Sequence variants of a minibinder against a Catenulispora stress-response A/B barrel domain-containing protein

Target sequence: MIRSILLLKFTPEATEAQIDAFATALSQVPFERRRHFEFHRDARLTDDAMDAAVIADFDDEEAYRAWLDDPGHHKVRSEFLDPIRKQRERLLFRI

Starting 94-residue minibinder: SNANADFIVEEFERQGKLSPEALKEKRKNLVGFFKFIEKVKEEVKNGEKKENLEIVISAMDIIYANFKDKKFDVKVLKKLLEENKKELEELAKQ

Co-folded model of the target and the binder:
Amino acid sequence: MIRSILLLKFTPEATEAQIDAFATALSQVPFERRRHFEFHRDARLTDDAMDAAVIADFDDEEAYRAWLDDPGHHKVRSEFLDPIRKQRERLLFRI
Amino acid sequence: SNANADFIVEEFERQGKLSPEALKEKRKNLVGFFKFIEKVKEEVKNGEKKENLEIVISAMDIIYANFKDKKFDVKVLKKLLEENKKELEELAKQ
């Protein structure tokens, strides 16, 4: 199983509603090979942290690659993430 | 109450396309979605943050389209989203 951690920093102009729409729409993309989904805002314990994390698990490497190409995932990213994303960092590992 | 999330999850359970674990996760996330909708309803009712109306409607439309495109039966989802959309639009007219 592949665990994906996506760390995001939002633009200063991003609103709570825009972030909520992104998190909600991403959570509701139907993708049977995604086994887990979590979205977390940073706890603001330091000044230099990212703003949020997306944690998702995929059956295998092929499932993750299919997720990258999924039209529903692409639509959510383009409509709700890209307008408010300043930075993106990614880590993928086996569990 | 979380009635909207329960109705949708019960329908998806009937369709048999999701595991029990996936249904539990889906319910949790749908509760969050309907809480977001209710927050925007209150803002619009008070004449506040009217731009959030368009944001939540866009989220509804994309969620509906994504389930429809994956060949889920979306009759229950559509009904509940349309009811909430109509309420939002009526509140915006006050």

The site on the Catenulispora protein comprised two helical stretches, A17 to Q28 and G72 to F80, with loop residues between V29 and F37 and at D70. The binder faced it mainly through helices 2 and 3. Every structure and binding outcome described here was computed, and none came from experiment. Each design was compared with the parent sequence, meaning the best design up to that point.

F36W changed a helix 2 phenylalanine that lay against target A17, D20 and A21. The design was predicted to bind better and became the parent sequence. Tryptophan retained the contacts with D20 and A21, and binder E25 reached target H36. The broader ring may have covered this helical surface more fully.

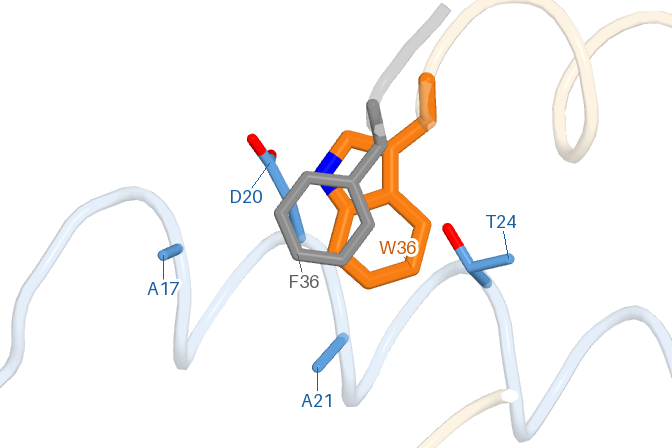
F36W beside target A17, D20, A21 and T24, with the old side chain in gray, the new one in orange and target residues in blue. These views use one predicted model apiece and draw its polar contacts as dashes; the text goes by what most predictions agree on, which may be fewer bonds.

N66Q lengthened a helix 3 asparagine that touched target P30 and G72 and hydrogen-bonded to the G72 backbone. Predicted affinity was far lower, and the binder could not be placed reliably. Since the amide was preserved, the extra methylene probably fitted poorly.

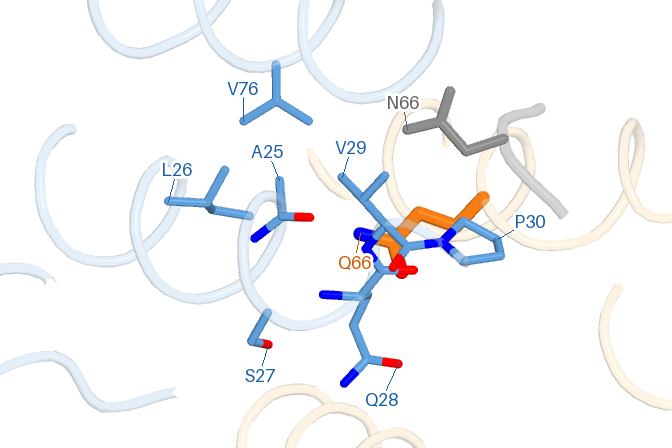
N66Q overlaid on the parent pose, near target A25 to P30 and V76.

L30P replaced a helix 2 leucine resting on target Q28. The modelled interface deteriorated sharply, leaving no dependable arrangement of the complex. Proline lacks a backbone amide hydrogen and likely disrupted the helix.

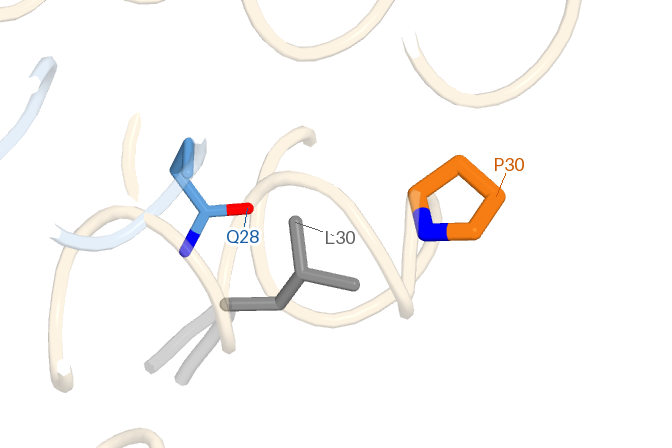
L30P overlaid on the parent pose, beside target Q28.

L18R altered a binder loop residue that only grazed target E32. The design was predicted to bind far worse, and its position on the target was uncertain. So marginal a contact did not explain the loss, although leucine may have supported the binder's own fold.

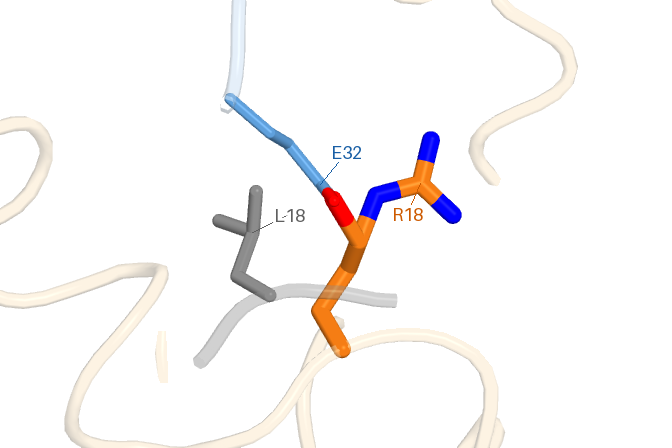
L18R beside target E32.

N52V exchanged a helix 3 asparagine in contact with target A17. Predicted affinity was higher, and the edit was kept. Valine still met A17, while binder K28 gained a hydrogen bond to the target F37 backbone and binder F33 reached target Q28. Binder K26 also no longer sat near the like charge of target R34. A nonpolar side chain plausibly suited the methyl group of A17 better than an amide did.

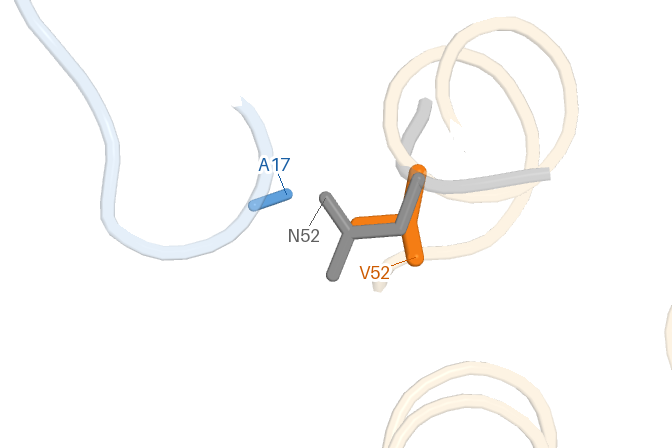
N52V beside target A17.

A22E put an acid in place of a helix 2 alanine that lightly brushed target E32. Predicted affinity fell steeply, and no reliable complex emerged. Crowding by the longer side chain, perhaps with repulsion from E32, was a possible cause.

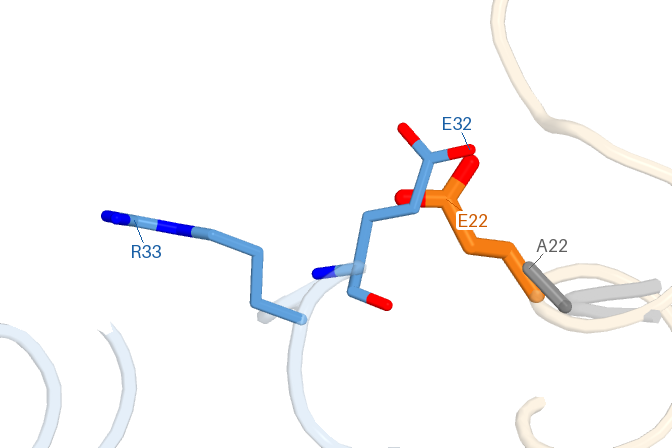
A22E overlaid on the parent pose, near target E32 and R33.

I62A shortened a helix 3 isoleucine lying against target K75 and F80. This design was predicted to bind worse. Alanine touched F80 but not K75, and the hydrogen bond from binder K28 to target F37 disappeared. A lone methyl group probably offered too little nonpolar surface.

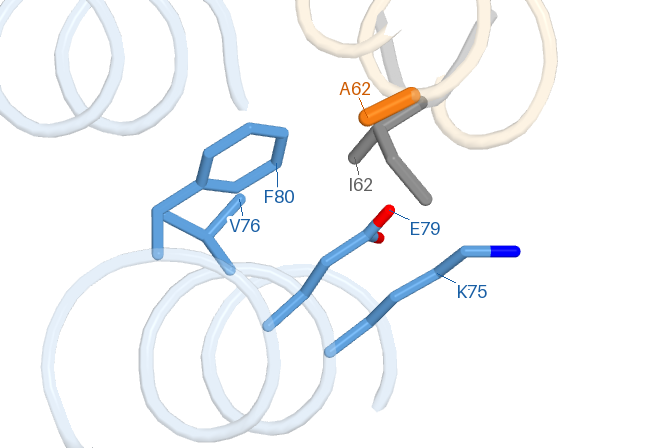
I62A among target K75, V76, E79 and F80.

I62V removed just one carbon from the same isoleucine, next to target K75 and F80. Predicted affinity was essentially unchanged, and the parent sequence retained I62. Valine preserved both contacts, although binder D69 lost its salt bridge to K75. A smaller branched hydrophobic residue thus appeared sufficient.

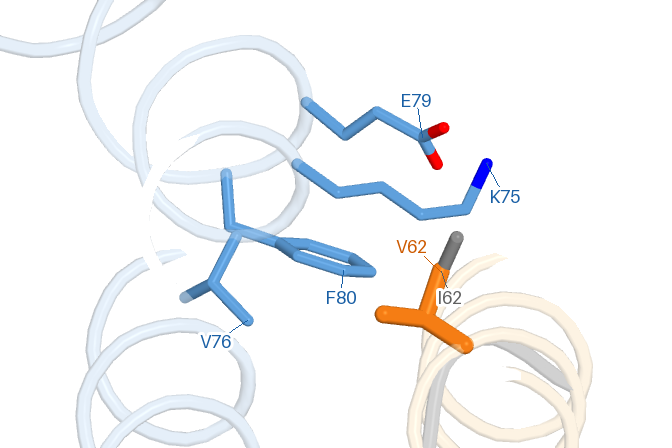
I62V among target K75, V76, E79 and F80.

N66I substituted a hydrophobic side chain for the amide that met target P30 and bonded to the G72 backbone. The modelled interface deteriorated greatly. Isoleucine touched both residues but could not supply the hydrogen bond, suggesting that contact alone was not enough here. Binder S58 also lost target F80, while binder E25 gained target R35.

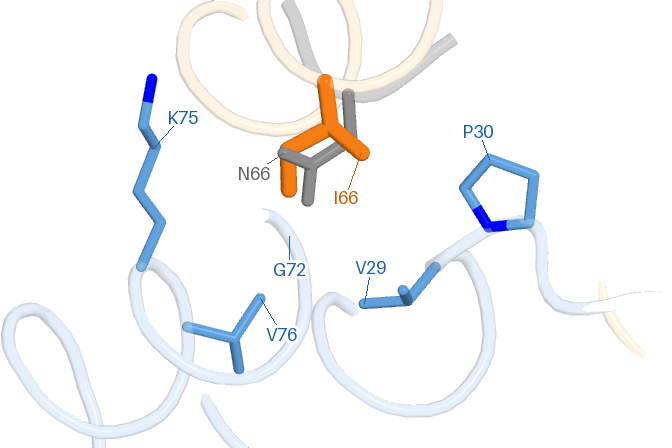
N66I near target V29, P30, G72, K75 and V76.

A22R/I63Q changed both the alanine bordering target E32 and a helix 3 isoleucine seated on target A25 and Q28. The pair was predicted to bind far worse and gave no trustworthy binding geometry. Added bulk at position 22 or lost hydrophobic packing at 63 could have been responsible, but the effects were not separated.

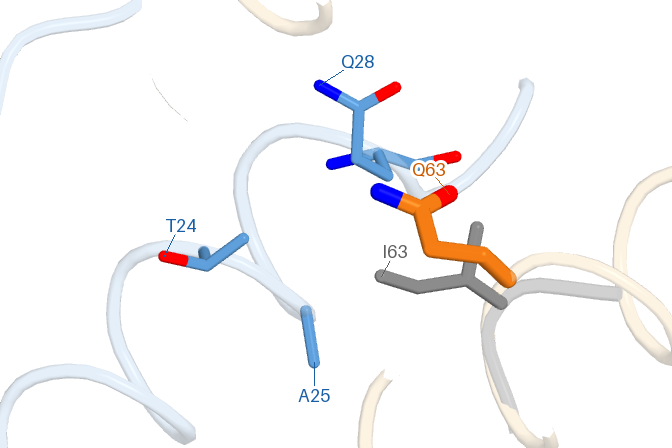
I63Q overlaid on the parent pose, near target T24, A25 and Q28.

F33Q replaced a helix 2 ring that spanned target T24 and Q28. Predicted affinity was much lower, with no well-defined complex. A flexible polar side chain presumably could not reproduce the ring's broad packing surface.

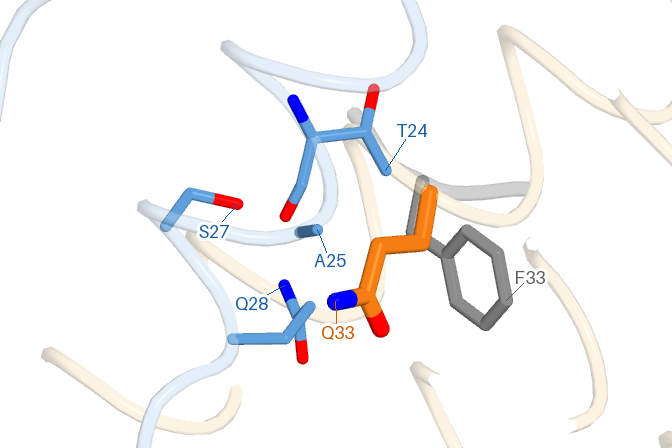
F33Q overlaid on the parent pose, near target T24, A25, S27 and Q28.

I62D introduced a negative charge where isoleucine met target K75 and F80. The design was predicted to bind far worse and could not be positioned with confidence. Despite the nearby lysine, burying a short carboxylate against F80 was probably costly.

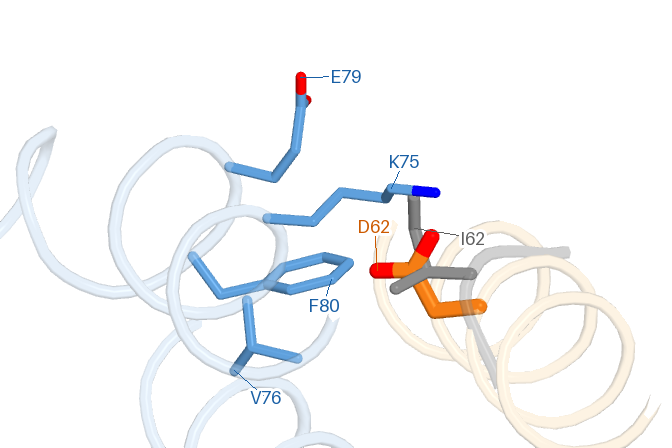
I62D overlaid on the parent pose, among target K75, V76, E79 and F80.

K26S/A59V changed a helix 2 lysine that skimmed target S27, Q28 and V29, and a helix 3 alanine touching target F80. The modelled interface improved, and both edits entered the parent sequence. S26 made no persistent contact, whereas V59 reached target A21, A25 and F80. Binder I62 gained target V76, while binder I63 and F72 drew away from target A25 and P30, respectively. Valine may have filled space between the two target helices, but neither edit was tested alone.

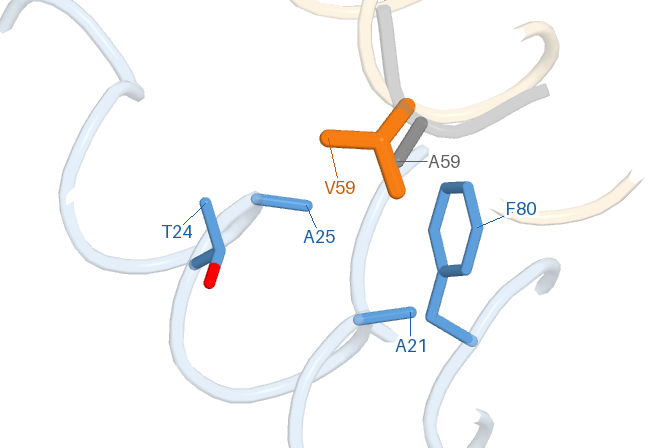
A59V among target A21, T24, A25 and F80.

N66T edited the asparagine that, in the new parent sequence, still lay against target P30 and G72. Predicted affinity dropped substantially. Threonine maintained both contacts, but binder I62 lost target V76. The contacts did not readily explain so large a drop, though the branched shape may have fitted poorly.

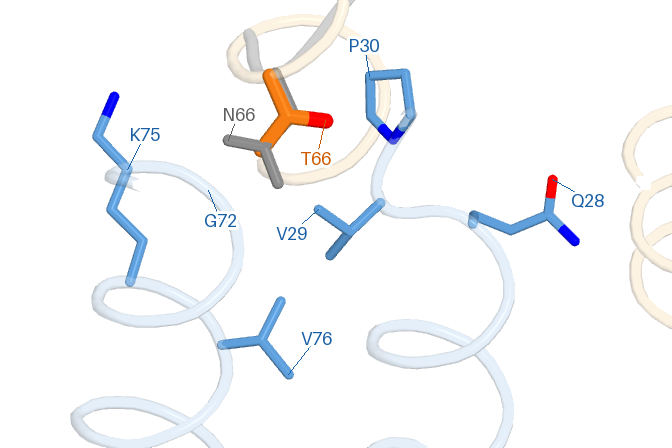
N66T near target Q28, V29, P30, G72, K75 and V76.

N66D/D69Q placed a charge at the position facing target P30 and G72 and removed the helix 3 acid paired with target K75. The modelled interface deteriorated severely, and no convincing bound arrangement remained. Either a partly buried carboxylate or the missing salt bridge might have accounted for this.

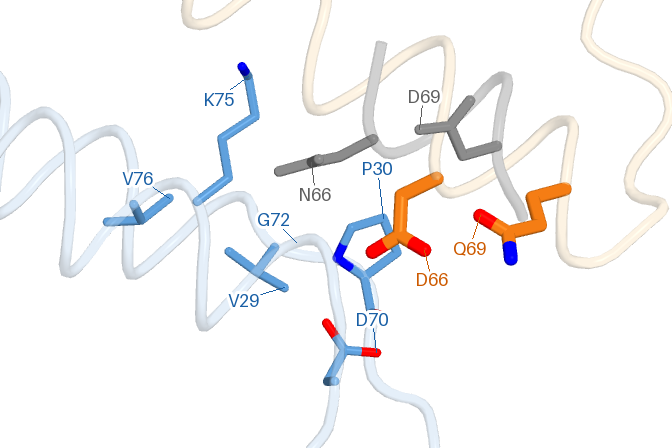
N66D/D69Q near target V29, P30, D70, G72, K75 and V76.

F72V shrank a binder loop phenylalanine that was by then only in glancing contact with target P30. The design was predicted to bind much worse. Valine had no stable target partner, and binder E25 lost both its contact with target H36 and its hydrogen bond to the target F37 backbone. These indirect losses suggested that the ring helped to hold the binder's shape or orientation.

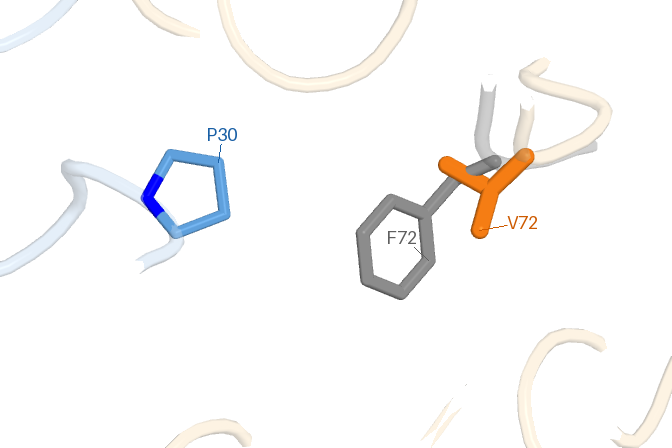
F72V beside target P30.

W36F restored phenylalanine where tryptophan covered target D20, A21 and T24. Predicted affinity was lower, so W36 stayed. Phenylalanine touched the same residues, and binder V59 and F72 even gained contacts with target T24 and P30, respectively. The pattern of contacts therefore did not explain the result, which again pointed to a benefit from the larger ring.

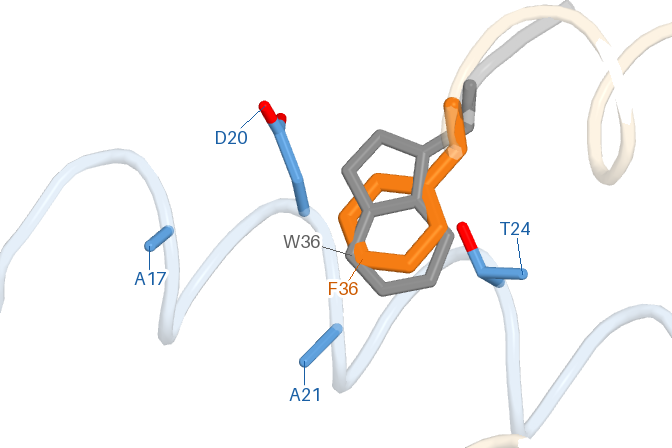
W36F beside target A17, D20, A21 and T24.

The best design overall carried K26S/F36W/N52V/A59V. Its interface was modelled with confidence, and it was predicted to bind far better than the starting minibinder.

Final sequence: SNANADFIVEEFERQGKLSPEALKESRKNLVGFFKWIEKVKEEVKNGEKKEVLEIVISVMDIIYANFKDKKFDVKVLKKLLEENKKELEELAKQ

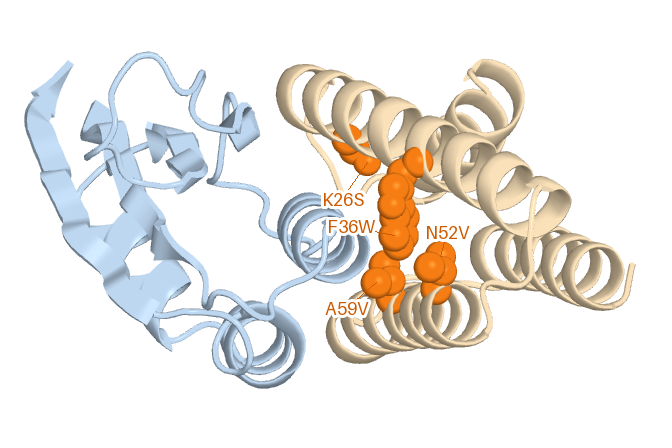
The final complex, with the target in pale blue, the binder in pale orange and side chains that differ from the start as orange spheres.

The predictions favored a binder that covered the target helices with nonpolar side chains. On binder helix 2, this meant phenylalanine at 33 against target T24 and Q28, and tryptophan at 36 over target D20, A21 and T24. On helix 3, it meant valine at 52 and isoleucine or valine at 62, the latter position facing target K75 and F80. Binder V59 and I63 extended this surface, although their support came only from paired edits. Near target P30, the predictions favored keeping binder N66 and F72. Polar contacts bordered the final modelled interface, including hydrogen bonds from binder E25 and K28 to the target F37 backbone and salt bridges from binder E21, K39, D69 and K70 to target R35, D20, K75 and D70, respectively. The predictions argued against proline at binder position 30, alanine or aspartate at 62, loss of the ring at 33 or 72, any tested replacement of N66, and long charged side chains at 18 or 22, even though those two positions scarcely met the target.